The target is an ankyrin repeat domain-containing protein from Flavobacteriales, and the sequence shown may be just one domain of it.

Target sequence: MKNLIFLLFVSQFAFASINLNSNNSVEELMLKSIKSNNLDEVKKLLSSRKLSARSVIDGKPLLVHAVLNDNANVVNLLIRYGAQPFTDICSEGLNAMEWSIKSNSYFARAELIVIKILHN

The binder is a nanobody, numbered sequentially along its chain rather than by an antibody convention.

Starting sequence: QVQLQESGGGLVQAGGSLRLSCAASGTSNTLKAMGWYRQAPGKERELVAGINDDGTTKYADSVKSRFTISRDNAKNTVYLQMNSLKPEDTAVYYCAALLDIPTLGFYWGQGTQVTVSS

Computed backbone of the complex, before any changes:
């Protein structure tokens, strides 16, 4: 009971679920889907608004999780749904582009370079 | 200046095969990754297959088990063997290469058309 009420106060009535167990299961499914490069499941979770493309799990934006797994098509999909590769930072203070360099995530880095060029 | 020369595209019947090749020239720098993107009309660009300098590969789910990427480091050349082709594979295919340079280290070719007729 106390943890459910705390979640409501912290979220300020955001799109996030008020069921703590449901939120954990959705987050676990999202991370699994990102890691396995499962675009259909990632898209399903985003389009149903169960998670935002800017959501933070384990101190990292979803986009950082995709970069760390070097899954370029998940990177593209997240950005199309509003993920911010140059402004959103993880708890370590790095954005997705900086992580793509640090982790030698070459396919994710290539995707982020293409996106930067296209926005110029 | 890095140049990417693509070859092997064309028209093929559904169920058929094509082999794409892309040779990189104009650099002594290490090509950290090479790969193939595709874009069909009205669709978003997607990474079809990529290969790092250590041989690590990535594939789009839609092409897994049908396409095989390989690399000849001595020739700075990447290949895409495309088997069991479907009409959904129809797209312009672009070769791409990433150098280990922080700025403008990514290059892509002019593209080659692959058309799969039903």
């Amino acid at each position: 009971m106390k943890n459910l009420i705390f979640l409501l106060f912290v979220s300020q009535f955001a799109f996030a679920s008020i069921n703590l167990n449901s939120n954990n299961s959705v987050e676990e499914l999202m991370l699994k889907s990102i890691k396995s490069n499962n675009l259909d499941e990632v898209k399903k979770l985003l389009s149903s608004r169960k998670l935002s493309a800017r959501s933070v799990i384990d101190g990292k934006p979803l986009l950082v999780h995709a970069v760390l797994n070097d899954n370029a098509n998940v990177v593209n999909l997240l950005i199309r749904y509003g993920a911010q590769p140059f402004t959103d930072i993880c708890s370590e203070g790095l954005n997705a582009m900086e992580w793509s360099i640090k982790s030698n995530s070459y396919f994710a880095r290539a995707e982020l370079i293409v996106i930067k060029i296209l926005h110029n | 200046q890095v140049q990417l020369q693509e070859s092997g595209g064309g028209l093929v019947q559904a169920g058929g095969s094509l082999r794409l090749s892309c040779a990189a020239s104009g650099t002594s720098n290490t090509l950290k990754a090479m790969g193939w993107y595709r874009q069909a009309p009205g669709k978003e660009r997607e990474l079809v297959a990529g290969i790092n300098d250590d041989g690590t590969t990535k594939y789009a789910d839609s092409v897994k088990s049908r396409f095989t990427i390989s690399r000849d480091n001595a020739k700075n050349t990447v290949y895409l063997q495309m088997n069991s082709l479907k009409p959904e594979d129809t797209a312009v295919y672009y070769c791409a290469a990433l150098l280990d340079i922080p700025t403008l280290g990514f290059y892509w070719g002019q593209g080659t058309q692959v058309t799969v007729s039903s």

The site is mostly helical. Target Tyr106, Phe107, Ala110, Ile113 and Val114 form a largely nonpolar surface beside Arg109 and Glu111, while loop residues Asn37, Asp70 and Asn71 add polar groups. The nanobody starts with all three CDRs against this site, and its framework residues Glu44 and Arg45 form salt bridges with target Arg80 and Glu111. Every structure and outcome here comes from computation, not measurement.

The first design combines Gly50 to Leu in CDR2 with Leu98 to Asp in CDR3. Gly50 grazes target Phe107, and Leu98 rests on target Tyr106. The pair comes out far behind the starting nanobody in the prediction, with no reliable binding pose. Crowding at position 50 or a charge buried at position 98 could each be responsible.

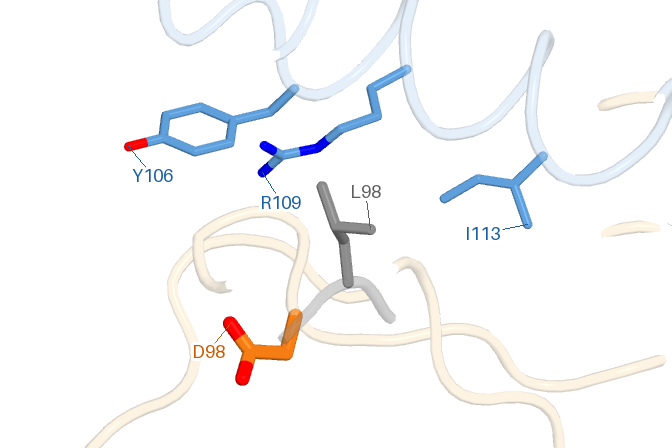
Leu98 to Asp near target Tyr106, Arg109 and Ile113, with the old side chain gray, the new one orange and target residues blue. In every panel, a dashed line is a polar contact in that particular model; the discussion ignores those that don't recur across predictions.

Next is Thr103 to Ser, at a CDR3 residue that makes no lasting contact with the target. Predicted binding is improved, and this becomes the running best. Serine has no lasting contact either, so the contacts do not explain the gain. Losing the methyl branch may let the loop settle more easily.

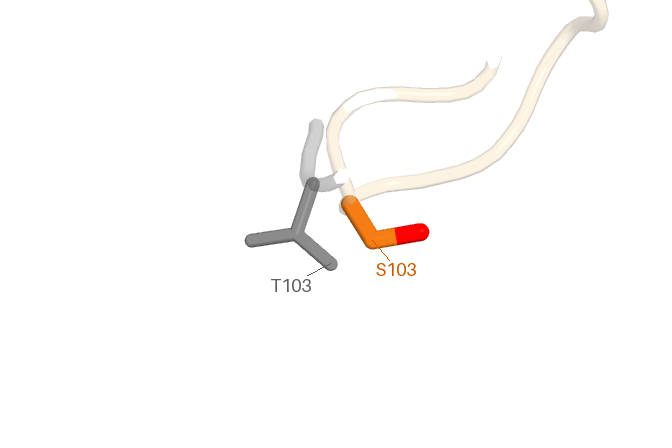
Thr103 to Ser, with no target residue near enough to draw.

Leu104 to Pro changes the neighboring CDR3 residue, which lies against target Ile113. The result is a poorer predicted binder. Proline does not keep hold of the target, although binder Tyr37 gains a hydrogen bond to target Glu111. Lost nonpolar packing and a constrained backbone probably outweigh that bond.

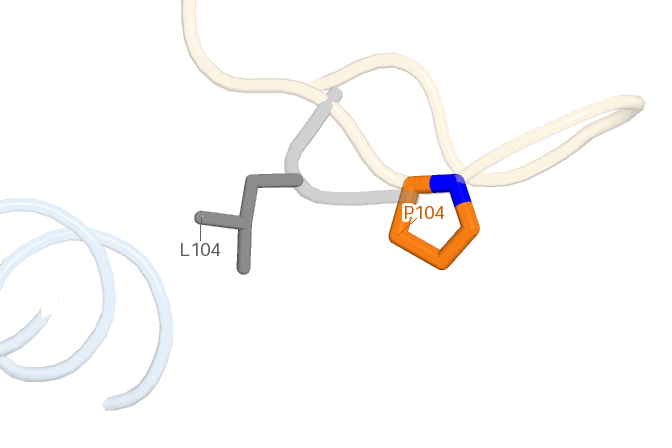
Leu104 to Pro, with the old binder laid onto the new pose and no target residue in range.

Tyr59 to Asn alters a CDR2 residue whose backbone hydrogen-bonds to target Asn37. Predicted binding is essentially unchanged, and the mutation is not kept. Asparagine only brushes Asn37, which suggests that neither the ring nor a steady bond here is essential.

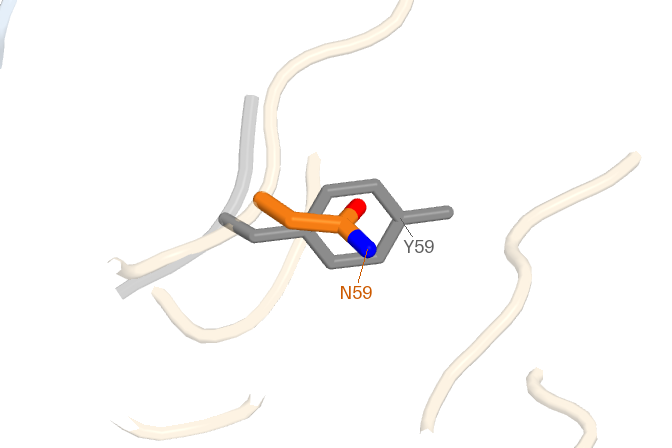
Tyr59 to Asn, with no target residue close enough to show.

Gly50 to Arg is paired with Phe106 to Leu. The glycine sits at the edge of target Phe107, while binder Phe106, in CDR3, covers target Ala110, Ile113 and Val114. Predicted binding is far weaker, and no dependable pose emerges. Arginine may not fit, and leucine may cover too little of the helix, but their effects cannot be separated.

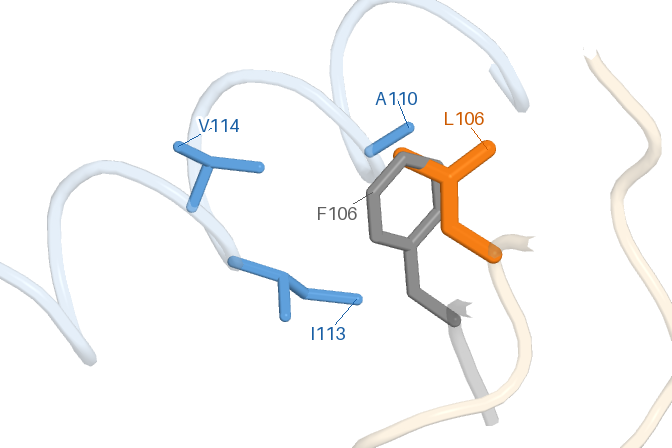
Phe106 to Leu beside target Ala110, Ile113 and Val114.

Leu104 to Phe puts an aromatic ring in place of the leucine touching target Ile113. This design comes out behind in the prediction, even though the ring keeps Ile113 and also reaches target Ile101 and Arg109. Taken with the proline result, this suggests that leucine's size and shape matter more than broader contact.

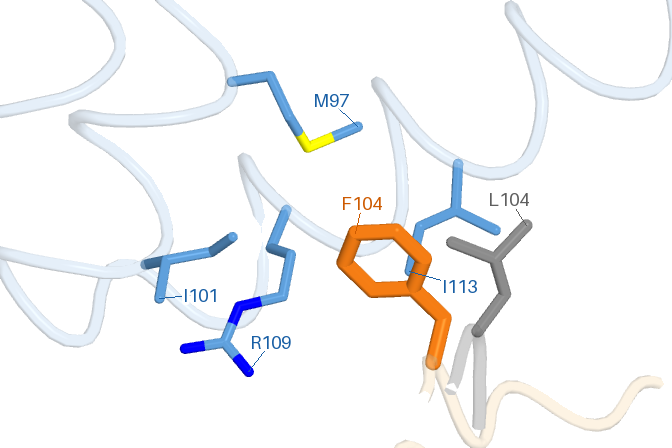
Leu104 to Phe among target Met97, Ile101, Arg109 and Ile113.

In CDR2, Asn52 to Asp adds a negative charge to a residue lying against target Phe107. The mutation is predicted to be deleterious. Aspartate contacts target Tyr106 instead. A carboxylate is costly to shield from water beside aromatic rings, and nearby target Asp70 may repel it.

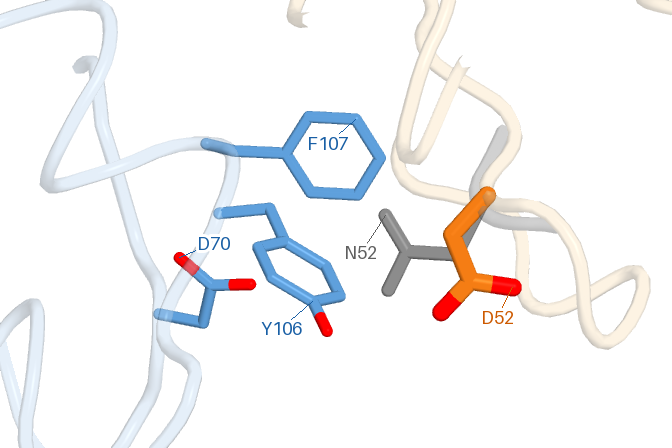
Asn52 to Asp near target Asp70, Tyr106 and Phe107.

Lys32 to Phe replaces a CDR1 residue that leans on target Tyr106. Predicted binding is sharply reduced. Phenylalanine still meets Tyr106, and binder Ala33 joins it there, but binder Asn52 loses target Phe107. The rigid ring may shift the loops, and it lacks lysine's ability to pack with its stem while leaving a charged tip in water.

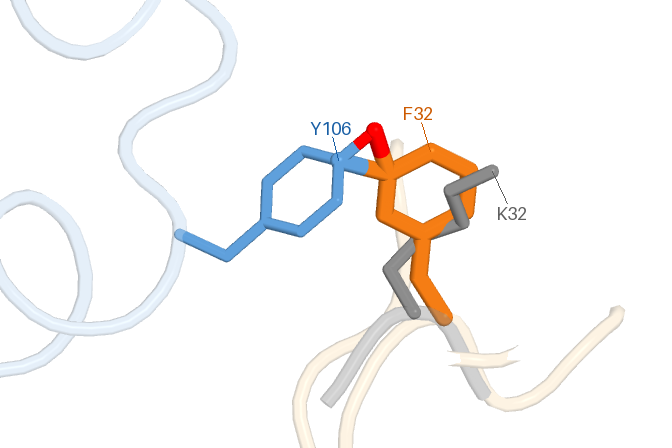
Lys32 to Phe beside target Tyr106.

Another design couples Gly50 to Arg with Tyr59 to Met, changing the light touch on target Phe107 and the residue whose backbone bonds to target Asn37. It is a much poorer predicted binder and has no convincing pose. Since position 59 accepts asparagine, the arginine is the likelier cause, though neither mutation is tested alone.

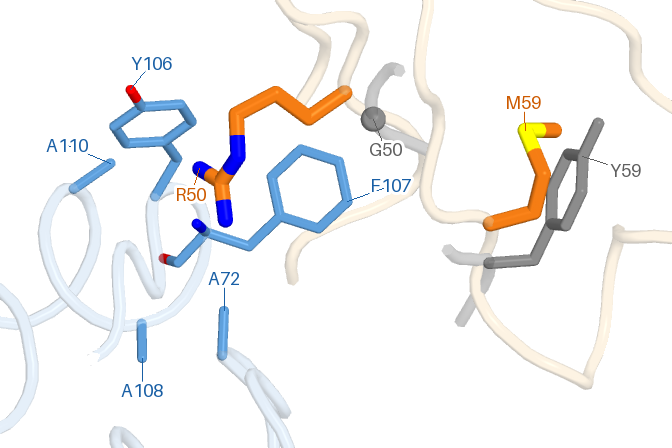
Gly50 to Arg and Tyr59 to Met, with target Ala72, Tyr106, Phe107, Ala108 and Ala110.

Leu98 to Met swaps the branched side chain on target Tyr106 for a flexible one. It is predicted to be neutral and is not carried forward. Methionine touches target Tyr106, Arg109 and Ala110, and binder Ala33 and Asn52 pick up Tyr106. However, binder Asn52 and Lys58 leave target Phe107, and binder Phe106 leaves target Ile113. The gains and losses appear to cancel.

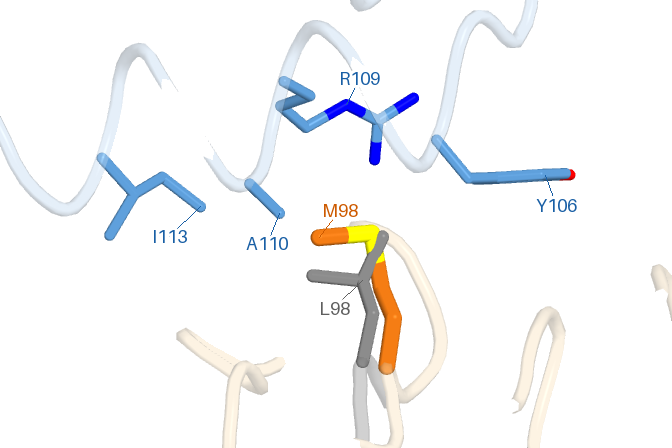
Leu98 to Met among target Tyr106, Arg109, Ala110 and Ile113.

Ile51 to Leu concerns a CDR2 residue that only skims target Phe107. Predicted binding stays about level, so the running best stands. Leucine is just as peripheral, which probably explains the tolerance. Binder Ala33 gains target Tyr106, while binder Asn52 and Lys58 lose Phe107 and binder Phe106 loses Ile113. Such contacts can evidently shift with little net effect.

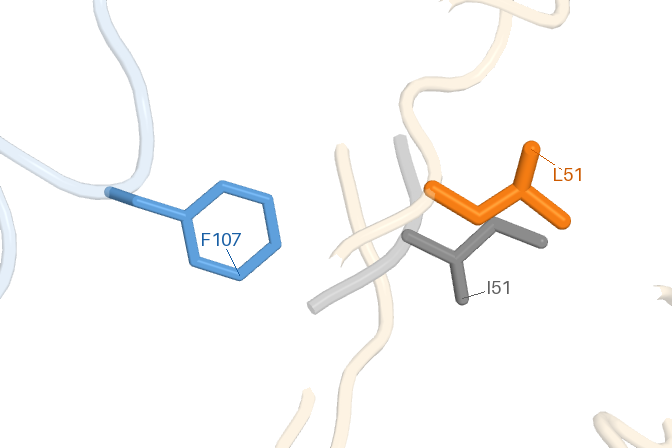
Ile51 to Leu next to target Phe107.

Lys32 to Ile places a branched aliphatic group where lysine meets target Tyr106. Predicted binding is weaker, though the drop is smaller than with phenylalanine. Isoleucine keeps the Tyr106 contact and binder Ala33 gains one, so lost packing is not the explanation. Both replacements suggest that lysine's flexibility or charge is useful here.

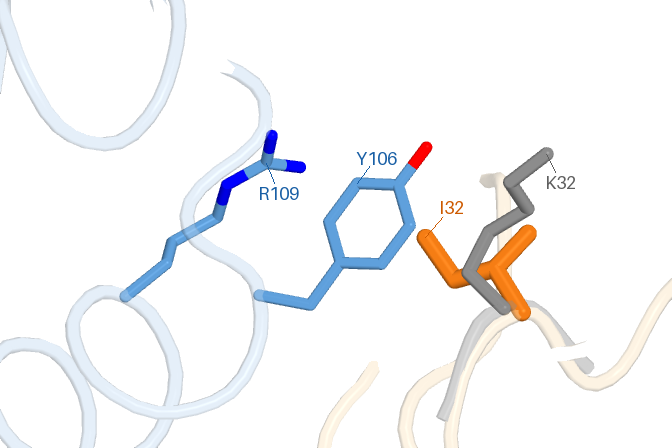
Lys32 to Ile near target Tyr106 and Arg109.

Gly50 to Met comes with Phe106 to Tyr, altering the binder's slight contact with target Phe107 and its ring over target Ala110, Ile113 and Val114. The combination is predicted to be strongly deleterious and yields no trustworthy pose. The hydroxyl may suit that nonpolar patch poorly. Still, every design with a side chain at position 50 has lost its pose, which points to a lack of room there without proving it.

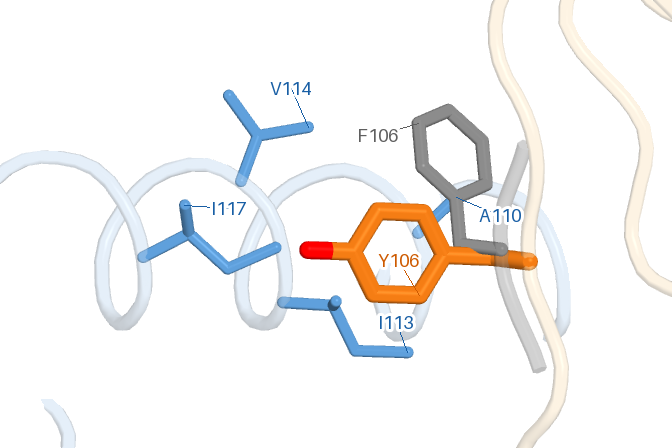
Phe106 to Tyr, with the variant laid onto the earlier design's pose, beside target Ala110, Ile113, Val114 and Ile117.

Ala33 to Ile, in CDR1, is combined with Leu98 to Val. The original residues sit against target Phe107 and Tyr106, respectively. In the prediction this design falls far behind, without a well-defined pose. Isoleucine may crowd Phe107 while valine falls short of Tyr106, and either could suffice.

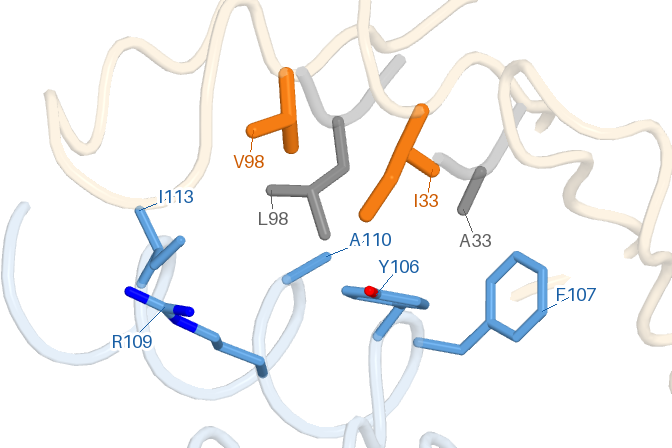
Ala33 to Ile and Leu98 to Val, with target Tyr106, Phe107, Arg109, Ala110 and Ile113.

Asn52 to Thr exchanges the amide on target Phe107 for a hydroxyl and a methyl group. Predicted binding is stronger, and the mutation joins Ser103 in the running best. Threonine preserves the Phe107 contact. Being compact, uncharged and partly nonpolar, it plausibly suits the ring better than asparagine or aspartate.

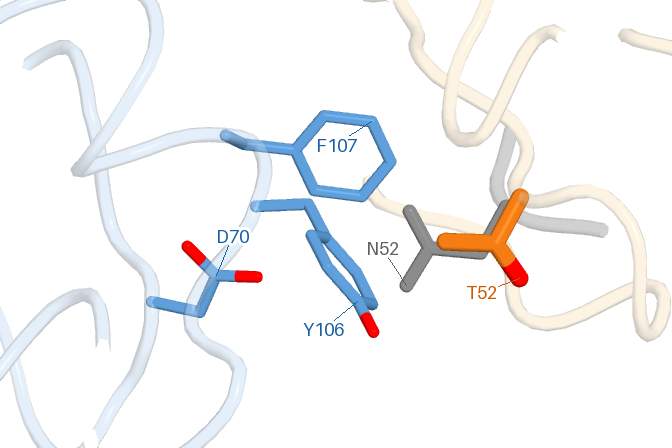
Asn52 to Thr near target Asp70, Tyr106 and Phe107.

Lys58 to Val, in CDR2, is made together with Phe106 to Leu. The lysine hydrogen-bonds to target Asn71 and the backbone of Asn69, and lies against Asp70 and Phe107. Binder Phe106 spans target Ala110, Ile113 and Val114. Predicted binding is greatly reduced. Valine retains only Phe107 and leucine only Ala110, while binder Thr52 loses Phe107 and binder Leu104 loses Ile113. Shortening both residues seems to loosen polar and nonpolar anchors at once, with the share of each unknown.

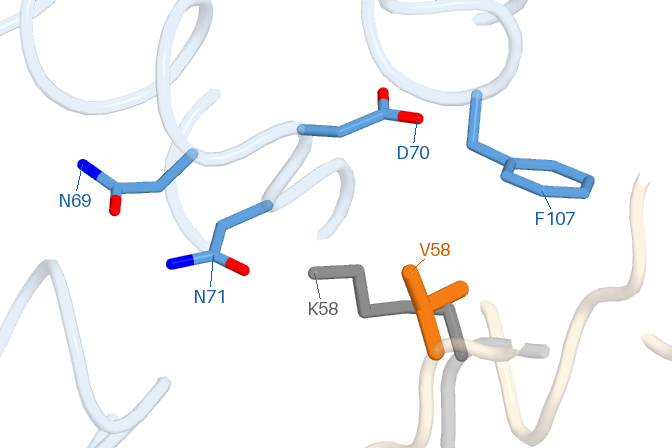
Lys58 to Val near target Asn69, Asp70, Asn71 and Phe107.

Leu98 to Gly removes the side chain resting on target Tyr106. This makes a far poorer predicted binder. Glycine has no persistent target contact, binder Thr52 and Lys58 lose target Phe107, and binder Leu104 loses target Ile113. Only binder Ala33 gains a contact, with Tyr106. The leucine probably both fills space and supports the surrounding interface.

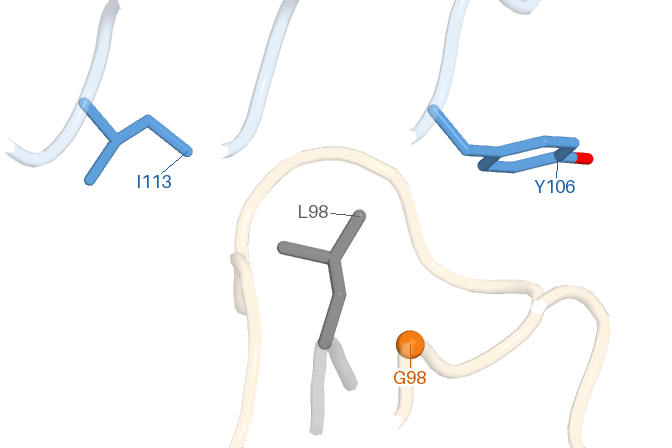
Leu98 to Gly near target Tyr106 and Ile113.

Tyr59 to Gly is paired with Pro102 to Ser. Tyr59 bonds through its backbone to target Asn37, and Pro102, in CDR3, has no regular target contact. The design comes out ahead in the prediction and becomes the running best. Glycine keeps the backbone bond, and serine grazes target Arg109. Binder Ala33 and Thr52 gain target Tyr106, and binder Ile101 now packs against the target's own Ile101. Added backbone freedom may help the loops settle, but neither mutation can be credited alone.

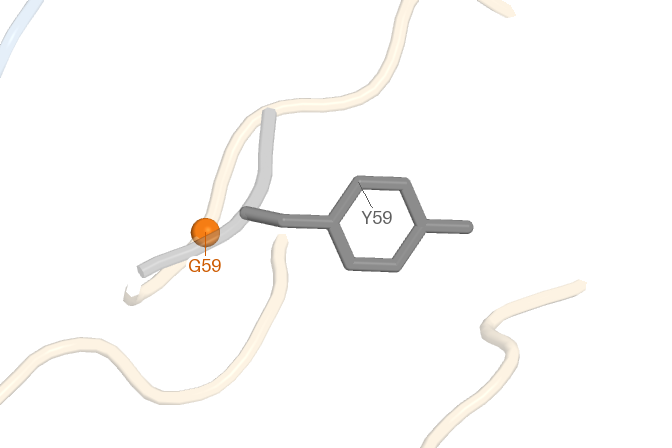
Tyr59 to Gly, with no target residue near enough to draw.

Leu98 to Ile moves the branch point of a side chain that now touches target Tyr106 and Arg109. Predicted binding is reduced. Isoleucine holds Tyr106 but loses Arg109. Given the tolerance for methionine, this position seems to prefer a long nonpolar side chain that does not branch next to the backbone.

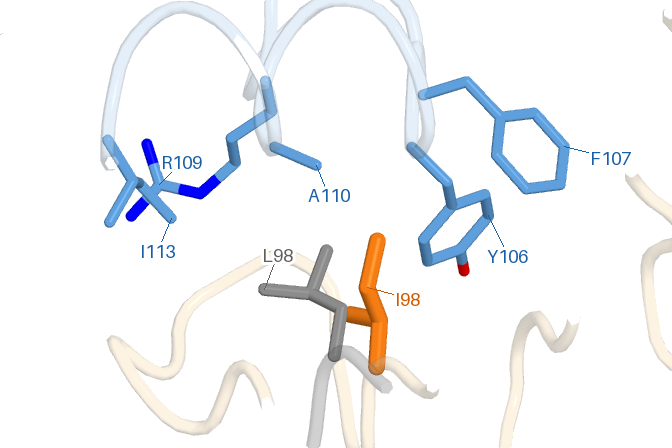
Leu98 to Ile among target Tyr106, Phe107, Arg109, Ala110 and Ile113.

The best design overall carries Asn52 to Thr, Tyr59 to Gly, Pro102 to Ser and Thr103 to Ser. It is a far better predicted binder than the starting nanobody, and its interface is modelled with confidence.

Final sequence: QVQLQESGGGLVQAGGSLRLSCAASGTSNTLKAMGWYRQAPGKERELVAGITDDGTTKGADSVKSRFTISRDNAKNTVYLQMNSLKPEDTAVYYCAALLDISSLGFYWGQGTQVTVSS

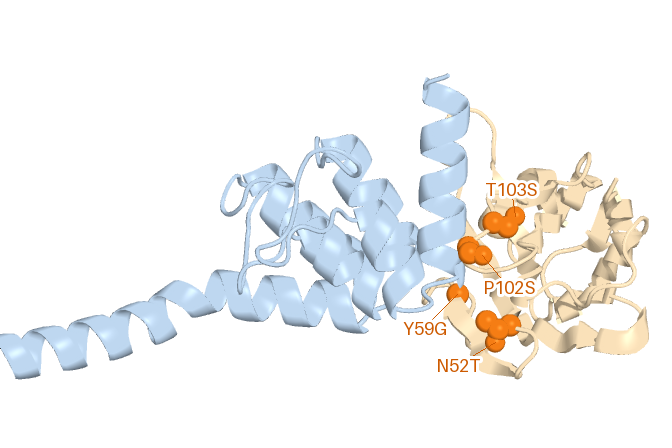
The final complex, with the target pale blue, the binder pale orange and side chains that differ from the start as orange spheres.

The predictions favor a binder that fits closely around target Tyr106 and Phe107, using flexible, charged Lys32, small Ala33, compact, neutral Thr52, and leucine or methionine at position 98. Over target Ala110, Ile113 and Val114 they favor nonpolar cover from binder Leu104 and Phe106, although Phe106 is only ever changed alongside another residue. Serines at binder positions 102 and 103 accompany a CDR3 in which Ile101 packs on the target and the backbones of Ile101 and Ser103 hydrogen-bond to target Arg109.

The favored design also keeps its polar anchors: binder Lys58 to the backbone of target Asn69, the backbones of binder Gly59 and Leu47 to target Asn37 and Asn73, and the salt bridges from Glu44 and Arg45. On the binder, the predictions argue against negative charge at 52, bulky hydrophobic residues at 32, short or beta-branched residues at 98, and proline or phenylalanine at 104. Bulk at 50 also looks risky, on the evidence of paired mutations. Throughout, they favor a well-fitting side chain over one that merely touches more of the target.